Interviewer: The target is a bacterial VOC domain-containing protein: MTNRKYEYVASCNGHFEIALRVENFQEVDKTYQKLIDFGATSILEPTTEPWGQRTCYISDPEGNLVEIGSFNKD

The starting binder is a nanobody, numbered sequentially along its chain: QVQLVESGGGLVQAGGSLRLSCAASGFTFDVWRMEWYRQAPGKEREGLAFILPSGHGTRYADSVKGRFTISRDNAKNTVYLQMNSLKPEDTAVYYCNVLDLRSNSPGAHYWGQGTQVTVSA

In silico complex, binder last:
Amino acid sequence: MTNRKYEYVASCNGHFEIALRVENFQEVDKTYQKLIDFGATSILEPTTEPWGQRTCYISDPEGNLVEIGSFNKD
Amino acid sequence: QVQLVESGGGLVQAGGSLRLSCAASGFTFDVWRMEWYRQAPGKEREGLAFILPSGHGTRYADSVKGRFTISRDNAKNTVYLQMNSLKPEDTAVYYCNVLDLRSNSPGAHYWGQGTQVTVSA
């Protein structure tokens, strides 16, 4: 079962901007915590956004911006 | 230091269109998630549209999806909201907002002062 999928990858200001889609809200929080545990920098802790997405942002050690999100509450 | 200035509001007939602009200054623009909100009298502020720094990650509230389009011009430090098929229910003060995505300033928000949009029947 695949629990991550790229929504897009874009180049911006010499770094990558990466949007990852995960299975559900719980997977957003789990993925966030794994990445923090492995040395990523937190930009925004998991938050449920006004448009219904559970979202967080992290920065990897190279400075790339990663959005992790899901629309599936369950 | 950070300044967000909304413009382009006004009075428009139902079915009409307006383009709002938000000019940003005071630091490096190109690492911000730019956002549009609105607030009608007696209601809570409502998130409408959001765009990530590259311009690829756009998000919309269901109430405006298909009618409103967010875009950004990073060379001009400006974000736009194109509003089509306007309804009287769209009457509100429109605000731009920033979520700062820099790793040395994580999660900071900055708000503009707003621009009034009035849609007449």
């Amino acid at each position: 079962m695949t629990n991550r999928k790229y929504e897009y990858v874009a180049s911006c200001n010499g770094h990558f901007e990466i949007a990852l889609r995960v299975e559900n809200f719980q997977e957003v929080d789990k993925t966030y915590q794994k990445l923090i545990d492995f040395g990523a920098t937190s930009i925004l802790e998991p938050t449920t956004e006004p448009w219904g997405q559970r979202t967080c942002y992290i920065s990897d050690p190279e400075g790339n911006l990663v959005e992790i999100g899901s629309f599936n509450k369950d | 230091q950070v300044q967000l200035v909304e413009s382009g509001g006004g009075l428009v007939q139902a079915g009409g269109s307006l383009r709002l602009s938000c000019a940003a200054s005071g630091f490096t623009f190109d690492v911000w998630r730019m956002e549009w909100y609105r607030q009608a009298p007696g209601k809570e502020r409502e998130g409408l549209a959001f765009i990530l720094p590259s311009g690829h990650g756009t998000r919309y509230a269901d109430s405006v999806k298909g009618r409103f389009t967010i875009s950004r011009d990073n060379a001009k430090n400006t974000v736009y909201l194109q509003m089509n098929s306007l309804k009287p229910e769209d009457t509100a003060v429109y605000y731009c907002n920033v979520l700062d995505l820099r790793s040395n300033s994580p999660g900071a928000h900055y708000w503009g002062q707003g621009t009034q949009v009035t849609v007449s029947a």

Where does it sit?

Designer: On several target strands and nearby loops. Binder Arg33 forms a salt bridge with target Glu49, and binder Arg59 with target Glu7 and Glu67. Both arginines, along with binder Phe50, lie against target Trp51. In CDR3, binder Leu101 covers a largely hydrophobic patch formed by target Ile43, Tyr57 and Leu65. All structures and outcomes here come from a prediction model, and real binding may differ.

Interviewer: What do F50M and S103G do in the first trial?

Designer: Predicted binding is improved, and both enter the parent sequence. In CDR2, Met50 rests on target Trp51 as phenylalanine did, perhaps fitting better because it is flexible. In CDR3, Ser103 only grazed the target, and glycine makes no lasting contact. Either change could be responsible.

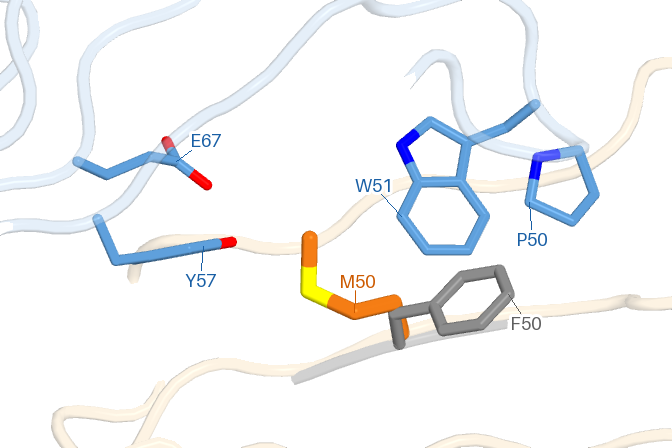
F50M near target Trp51 and Tyr57, with the old side chain gray, the new one orange and target residues blue. These views use one predicted model apiece and draw its polar contacts as dashes; some don't hold up in repeat predictions, and the text doesn't count them.

Interviewer: What about D30E with L101P?

Designer: Predicted affinity falls sharply, and the model cannot place the binder reliably. Asp30 in CDR1 had a backbone hydrogen bond to target Asn13. Proline at 101 is the likelier problem, since it lacks leucine's reach into the hydrophobic patch and constrains the loop.

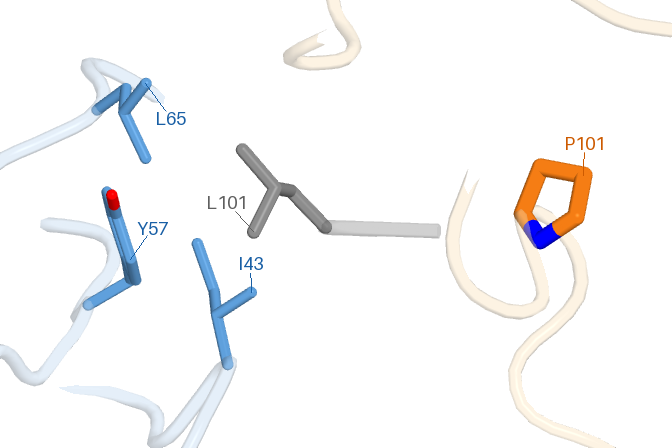
L101P overlaid on the parent's pose, with target Ile43, Tyr57 and Leu65.

Interviewer: And M50I with P53V?

Designer: The pair is predicted to weaken binding. Ile50 still meets target Trp51, but position 53 in CDR2 trades target Leu65 for Cys12, and binder Arg59 loses a contact with target Phe71. Removing the rigid proline may let the loop settle differently.

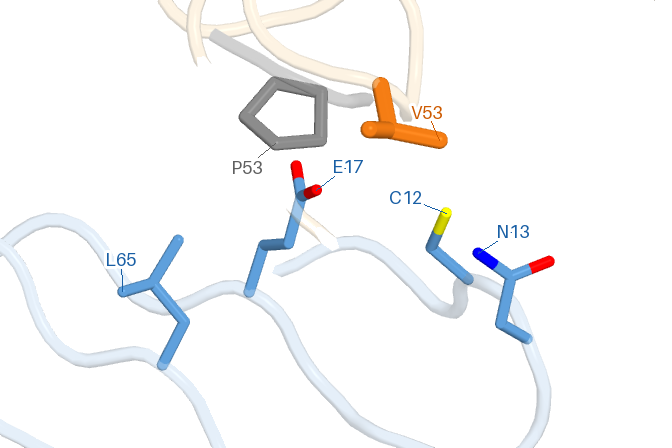
P53V with target Cys12 and Leu65.

Interviewer: How do L99I and L101E fare?

Designer: The modelled interaction gets much weaker, with no dependable pose. Leu99 in CDR3 only brushed target Leu44, and isoleucine is chemically similar. Glutamate at 101 would bring a charge onto the hydrophobic patch, probably at a high cost in shed water.

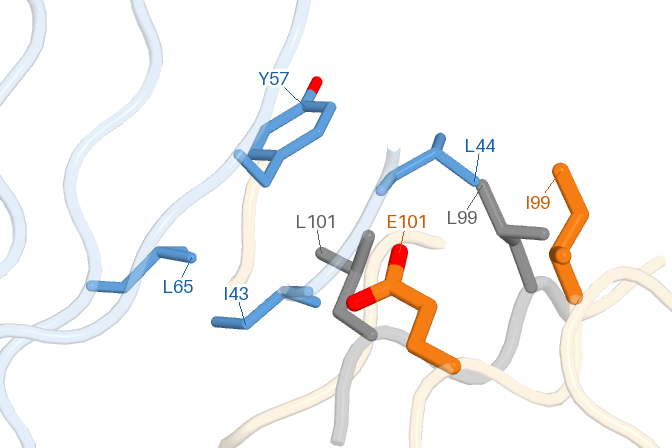
L101E and L99I overlaid on the parent's pose, with target Ile43, Leu44, Tyr57 and Leu65.

Interviewer: What happens with S54G and R102L?

Designer: Predicted binding is reduced. Gly54 in CDR2 keeps the backbone hydrogen bond to target Glu17 but loses the one from serine's hydroxyl. Leu102 in CDR3 reaches target Leu65, whereas arginine only skimmed the surface, yet binder Leu101 comes off target Ile43. The losses seem to outweigh the new packing.

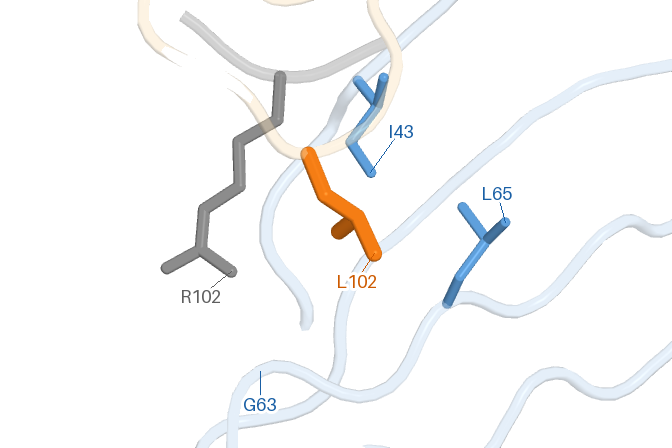
R102L with target Ile43, Gly63 and Leu65.

Interviewer: And S54R with L101I?

Designer: They are predicted to impair binding. Arg54 lies against target Tyr8 and Cys12, giving up both hydrogen bonds to target Glu17. Ile101 keeps leucine's partners, which points toward position 54, though isoleucine's different shape could also matter.

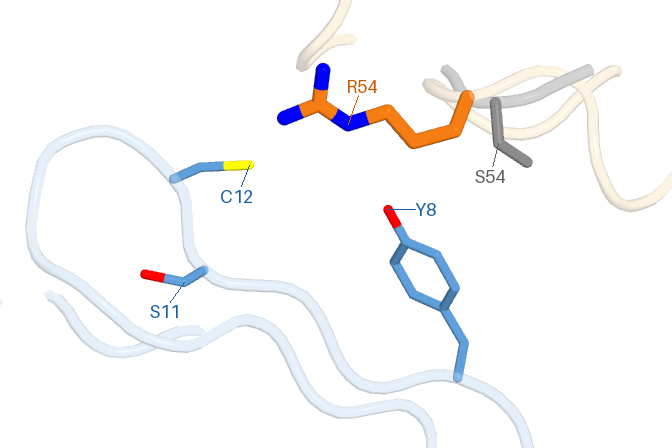
S54R with target Tyr8 and Cys12, the old binder overlaid on the new pose.

Interviewer: What comes of S54A with L101F?

Designer: Predicted affinity falls, and the binder's placement becomes uncertain. Alanine has no hydroxyl to offer target Glu17. Phenylalanine is hydrophobic, but its flat ring may not fit where leucine did.

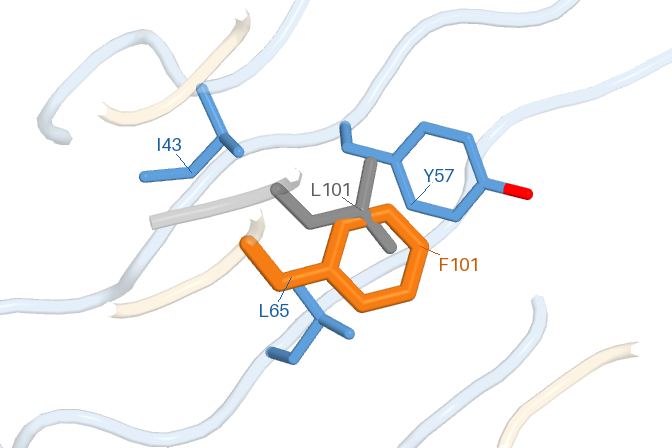
L101F with target Ile43, Tyr57 and Leu65.

Interviewer: How about L99G and G107M, both in CDR3?

Designer: Predicted binding is greatly reduced, with no trustworthy pose. Leu99 had little contact and Gly107 nothing consistent in this parent sequence, so the contacts don't explain it. Leu99 may help hold the loop in shape.

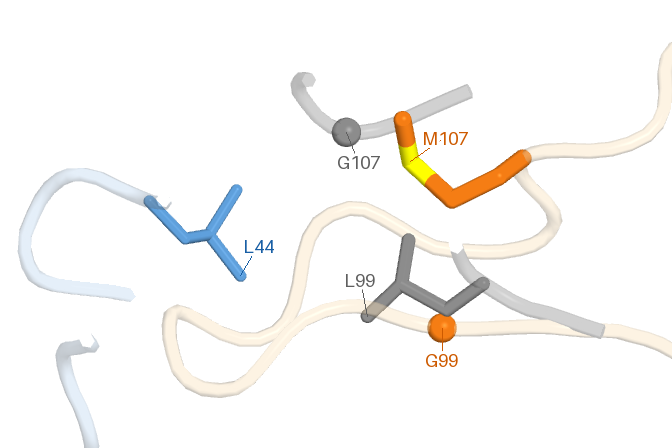
G107M and L99G overlaid on the parent's pose, with target Leu44.

Interviewer: And S54A paired with L101A?

Designer: This is predicted to weaken binding severely, leaving no reliable pose. The earlier S54A trial differed only in having phenylalanine at 101, and its decline was smaller. Alanine is probably too short to cover the hydrophobic patch.

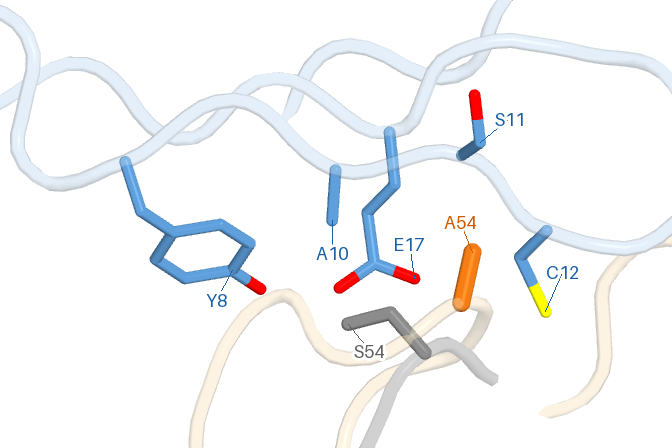
S54A overlaid on the parent's pose, with target Tyr8, Cys12 and Glu17.

Interviewer: What do L52E and L99A do?

Designer: Predicted affinity drops steeply, and the pose is unresolved. Leu52 in CDR2 sat against target Glu17, Tyr57 and Glu67, so a glutamate there would probably be repelled by the two acids. Shortening Leu99 may add to the cost.

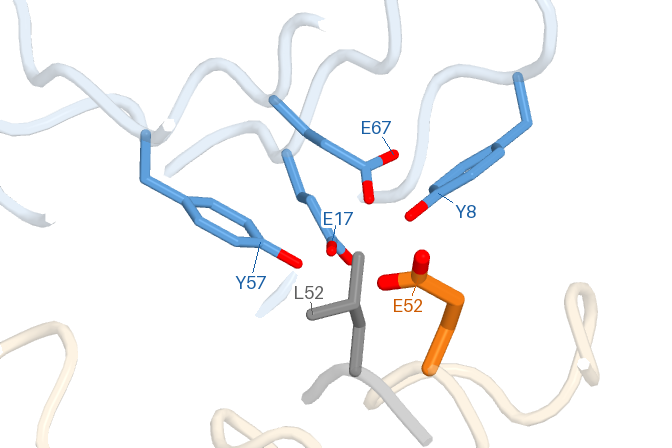
L52E with target Glu17, Tyr57 and Glu67.

Interviewer: What about V31Y with G107M?

Designer: Predicted binding is essentially unchanged, so the parent sequence stays. Tyr31 in CDR1 keeps valine's contact with target Leu65 and adds Asn13, while Met107 reaches target Ile43. Extra contacts need not bring a gain. Methionine is tolerated here, which suggests L99G was the main trouble in their earlier pairing.

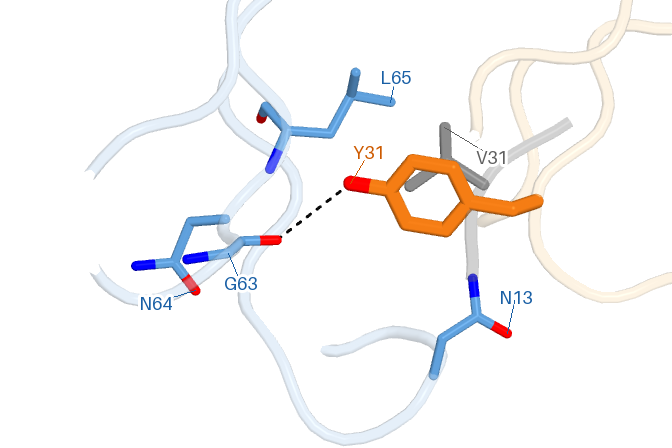
V31Y with target Asn13 and Leu65.

Interviewer: And L52Y with S105F?

Designer: The modelled interaction gets stronger, and both changes are carried forward. Tyr52 still leans on target Glu67 and now hydrogen-bonds to it, as leucine could not. Phe105 in CDR3, like the serine before it, has no stable contact, so tyrosine is the likelier contributor.

The binder also shifts, bringing its Pro106 onto target Ile43 while its Ser54 loses both bonds to target Glu17. The gain comes despite like charges approaching: binder Glu35 near target Glu49, and binder Arg59 near target Arg21.

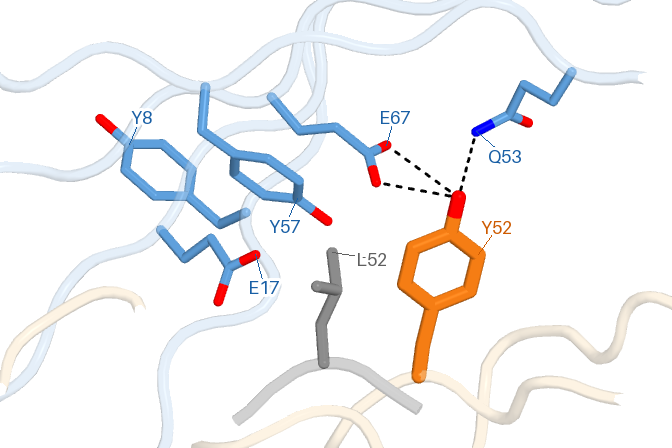
L52Y with target Glu17, Gln53, Tyr57 and Glu67.

Interviewer: How do P53L and G107P fare?

Designer: They are predicted to impair binding badly. Pro53 now only grazed target Glu17, and leucine finds no regular partner. Pro107 presses on target Ile43, which glycine merely brushed, but the pose moves: binder Arg102 loses target Leu65, and binder Pro106 loses target Ile43. Removing one proline and adding another may distort both loops.

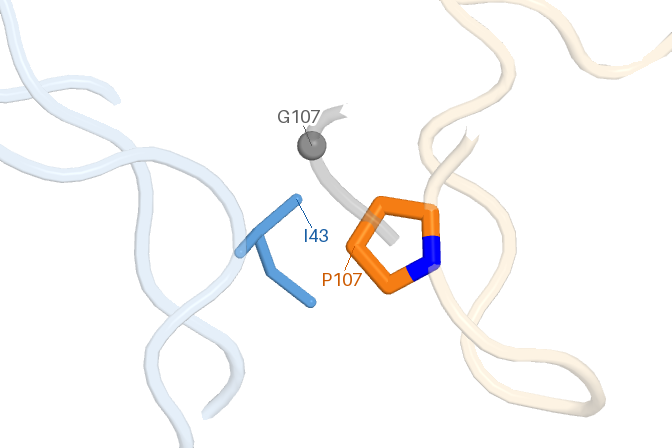
G107P with target Ile43, the old binder overlaid on the new pose.

Interviewer: What happens with D30S and S54F?

Designer: Predicted affinity rises, and both join the parent sequence. Position 30 has no persistent contact before or after. Ser54 had been without a partner since the shift that came with Tyr52, so replacing it costs no hydrogen bond to the target, and phenylalanine reaches target Val9. That hydrophobic contact plausibly explains the gain, though no trial separates the two changes.

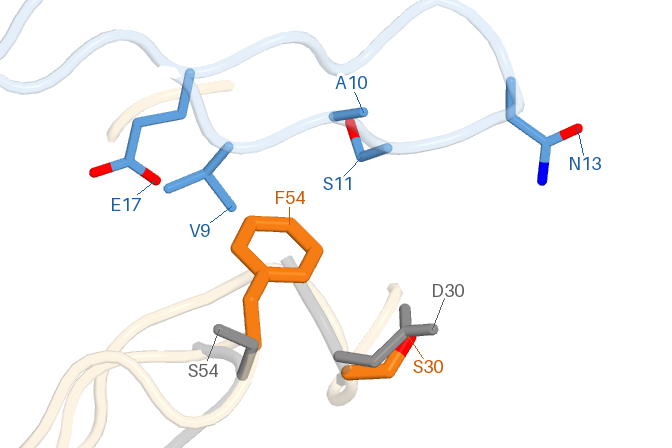
S54F and D30S with target Val9, Asn13 and Glu17.

Interviewer: And Y52M with L101Y?

Designer: The modelled interaction gets far weaker, with no credible pose. Tyr52 was hydrogen-bonding to target Gln53 and Glu67, a role methionine cannot fill. Tyrosine at 101 may also be too bulky for leucine's place against target Tyr57 and Leu65.

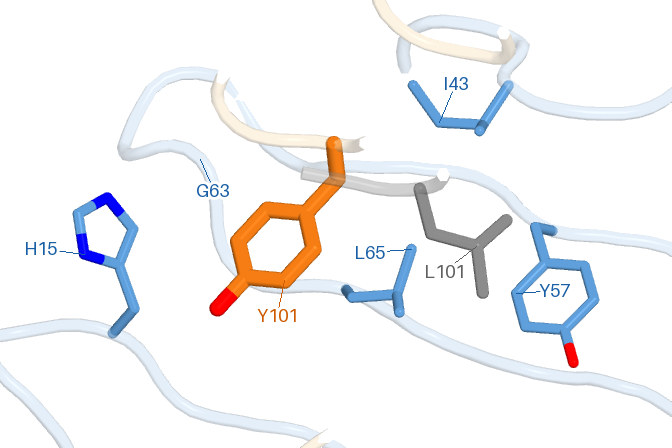
L101Y with target Ile43, Tyr57 and Leu65.

Interviewer: What about L48Y with P106E?

Designer: Predicted binding is sharply reduced, and the binder has no settled placement. Glutamate replaces the proline resting on target Ile43, offering a charge to a nonpolar partner. Leu48, in the framework, hardly reached target Trp51, but a larger ring could disturb the nanobody's own packing.

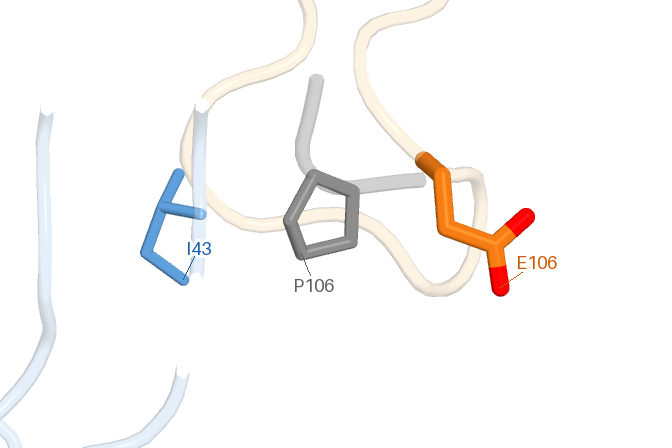
P106E overlaid on the parent's pose, with target Ile43.

Interviewer: Which design is best overall?

Designer: The one carrying D30S, F50M, L52Y, S54F, S103G and S105F. Its predicted binding is greatly improved over the start, with moderate confidence in the interface.

Its sequence is: QVQLVESGGGLVQAGGSLRLSCAASGFTFSVWRMEWYRQAPGKEREGLAMIYPFGHGTRYADSVKGRFTISRDNAKNTVYLQMNSLKPEDTAVYYCNVLDLRGNFPGAHYWGQGTQVTVSA

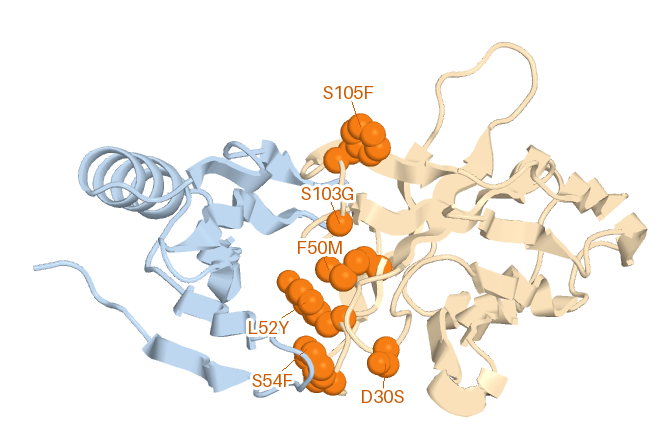
The final complex, with the target pale blue, the binder pale orange and side chains that differ from the start as orange spheres.

Interviewer: What does this target want from a binder?

Designer: The predictions favor nonpolar side chains of the right size on its hydrophobic surfaces: binder Leu101 on target Tyr57 and Leu65, binder Pro106 on target Ile43, binder Met50 on target Trp51 and, in the shifted pose, binder Phe54 on target Val9.

Its polar groups suit hydrogen-bond donors and positive charges. Binder Tyr52 bonds to target Gln53 and Glu67. Binder Arg33 pairs with target Glu49 and bonds to target Tyr57, while binder Arg59 bonds to target Gln53 and lies against target Trp51 and Phe71.

Because the changes came in pairs, the warnings are inferences. Every trial replacing binder Leu101, Leu99 or Pro53 lowered predicted affinity, although Leu99 makes little contact. The predictions favor keeping those residues and avoiding negative charges at binder positions 52, 101 and 106, where they would face the target's acids or its hydrophobic patch.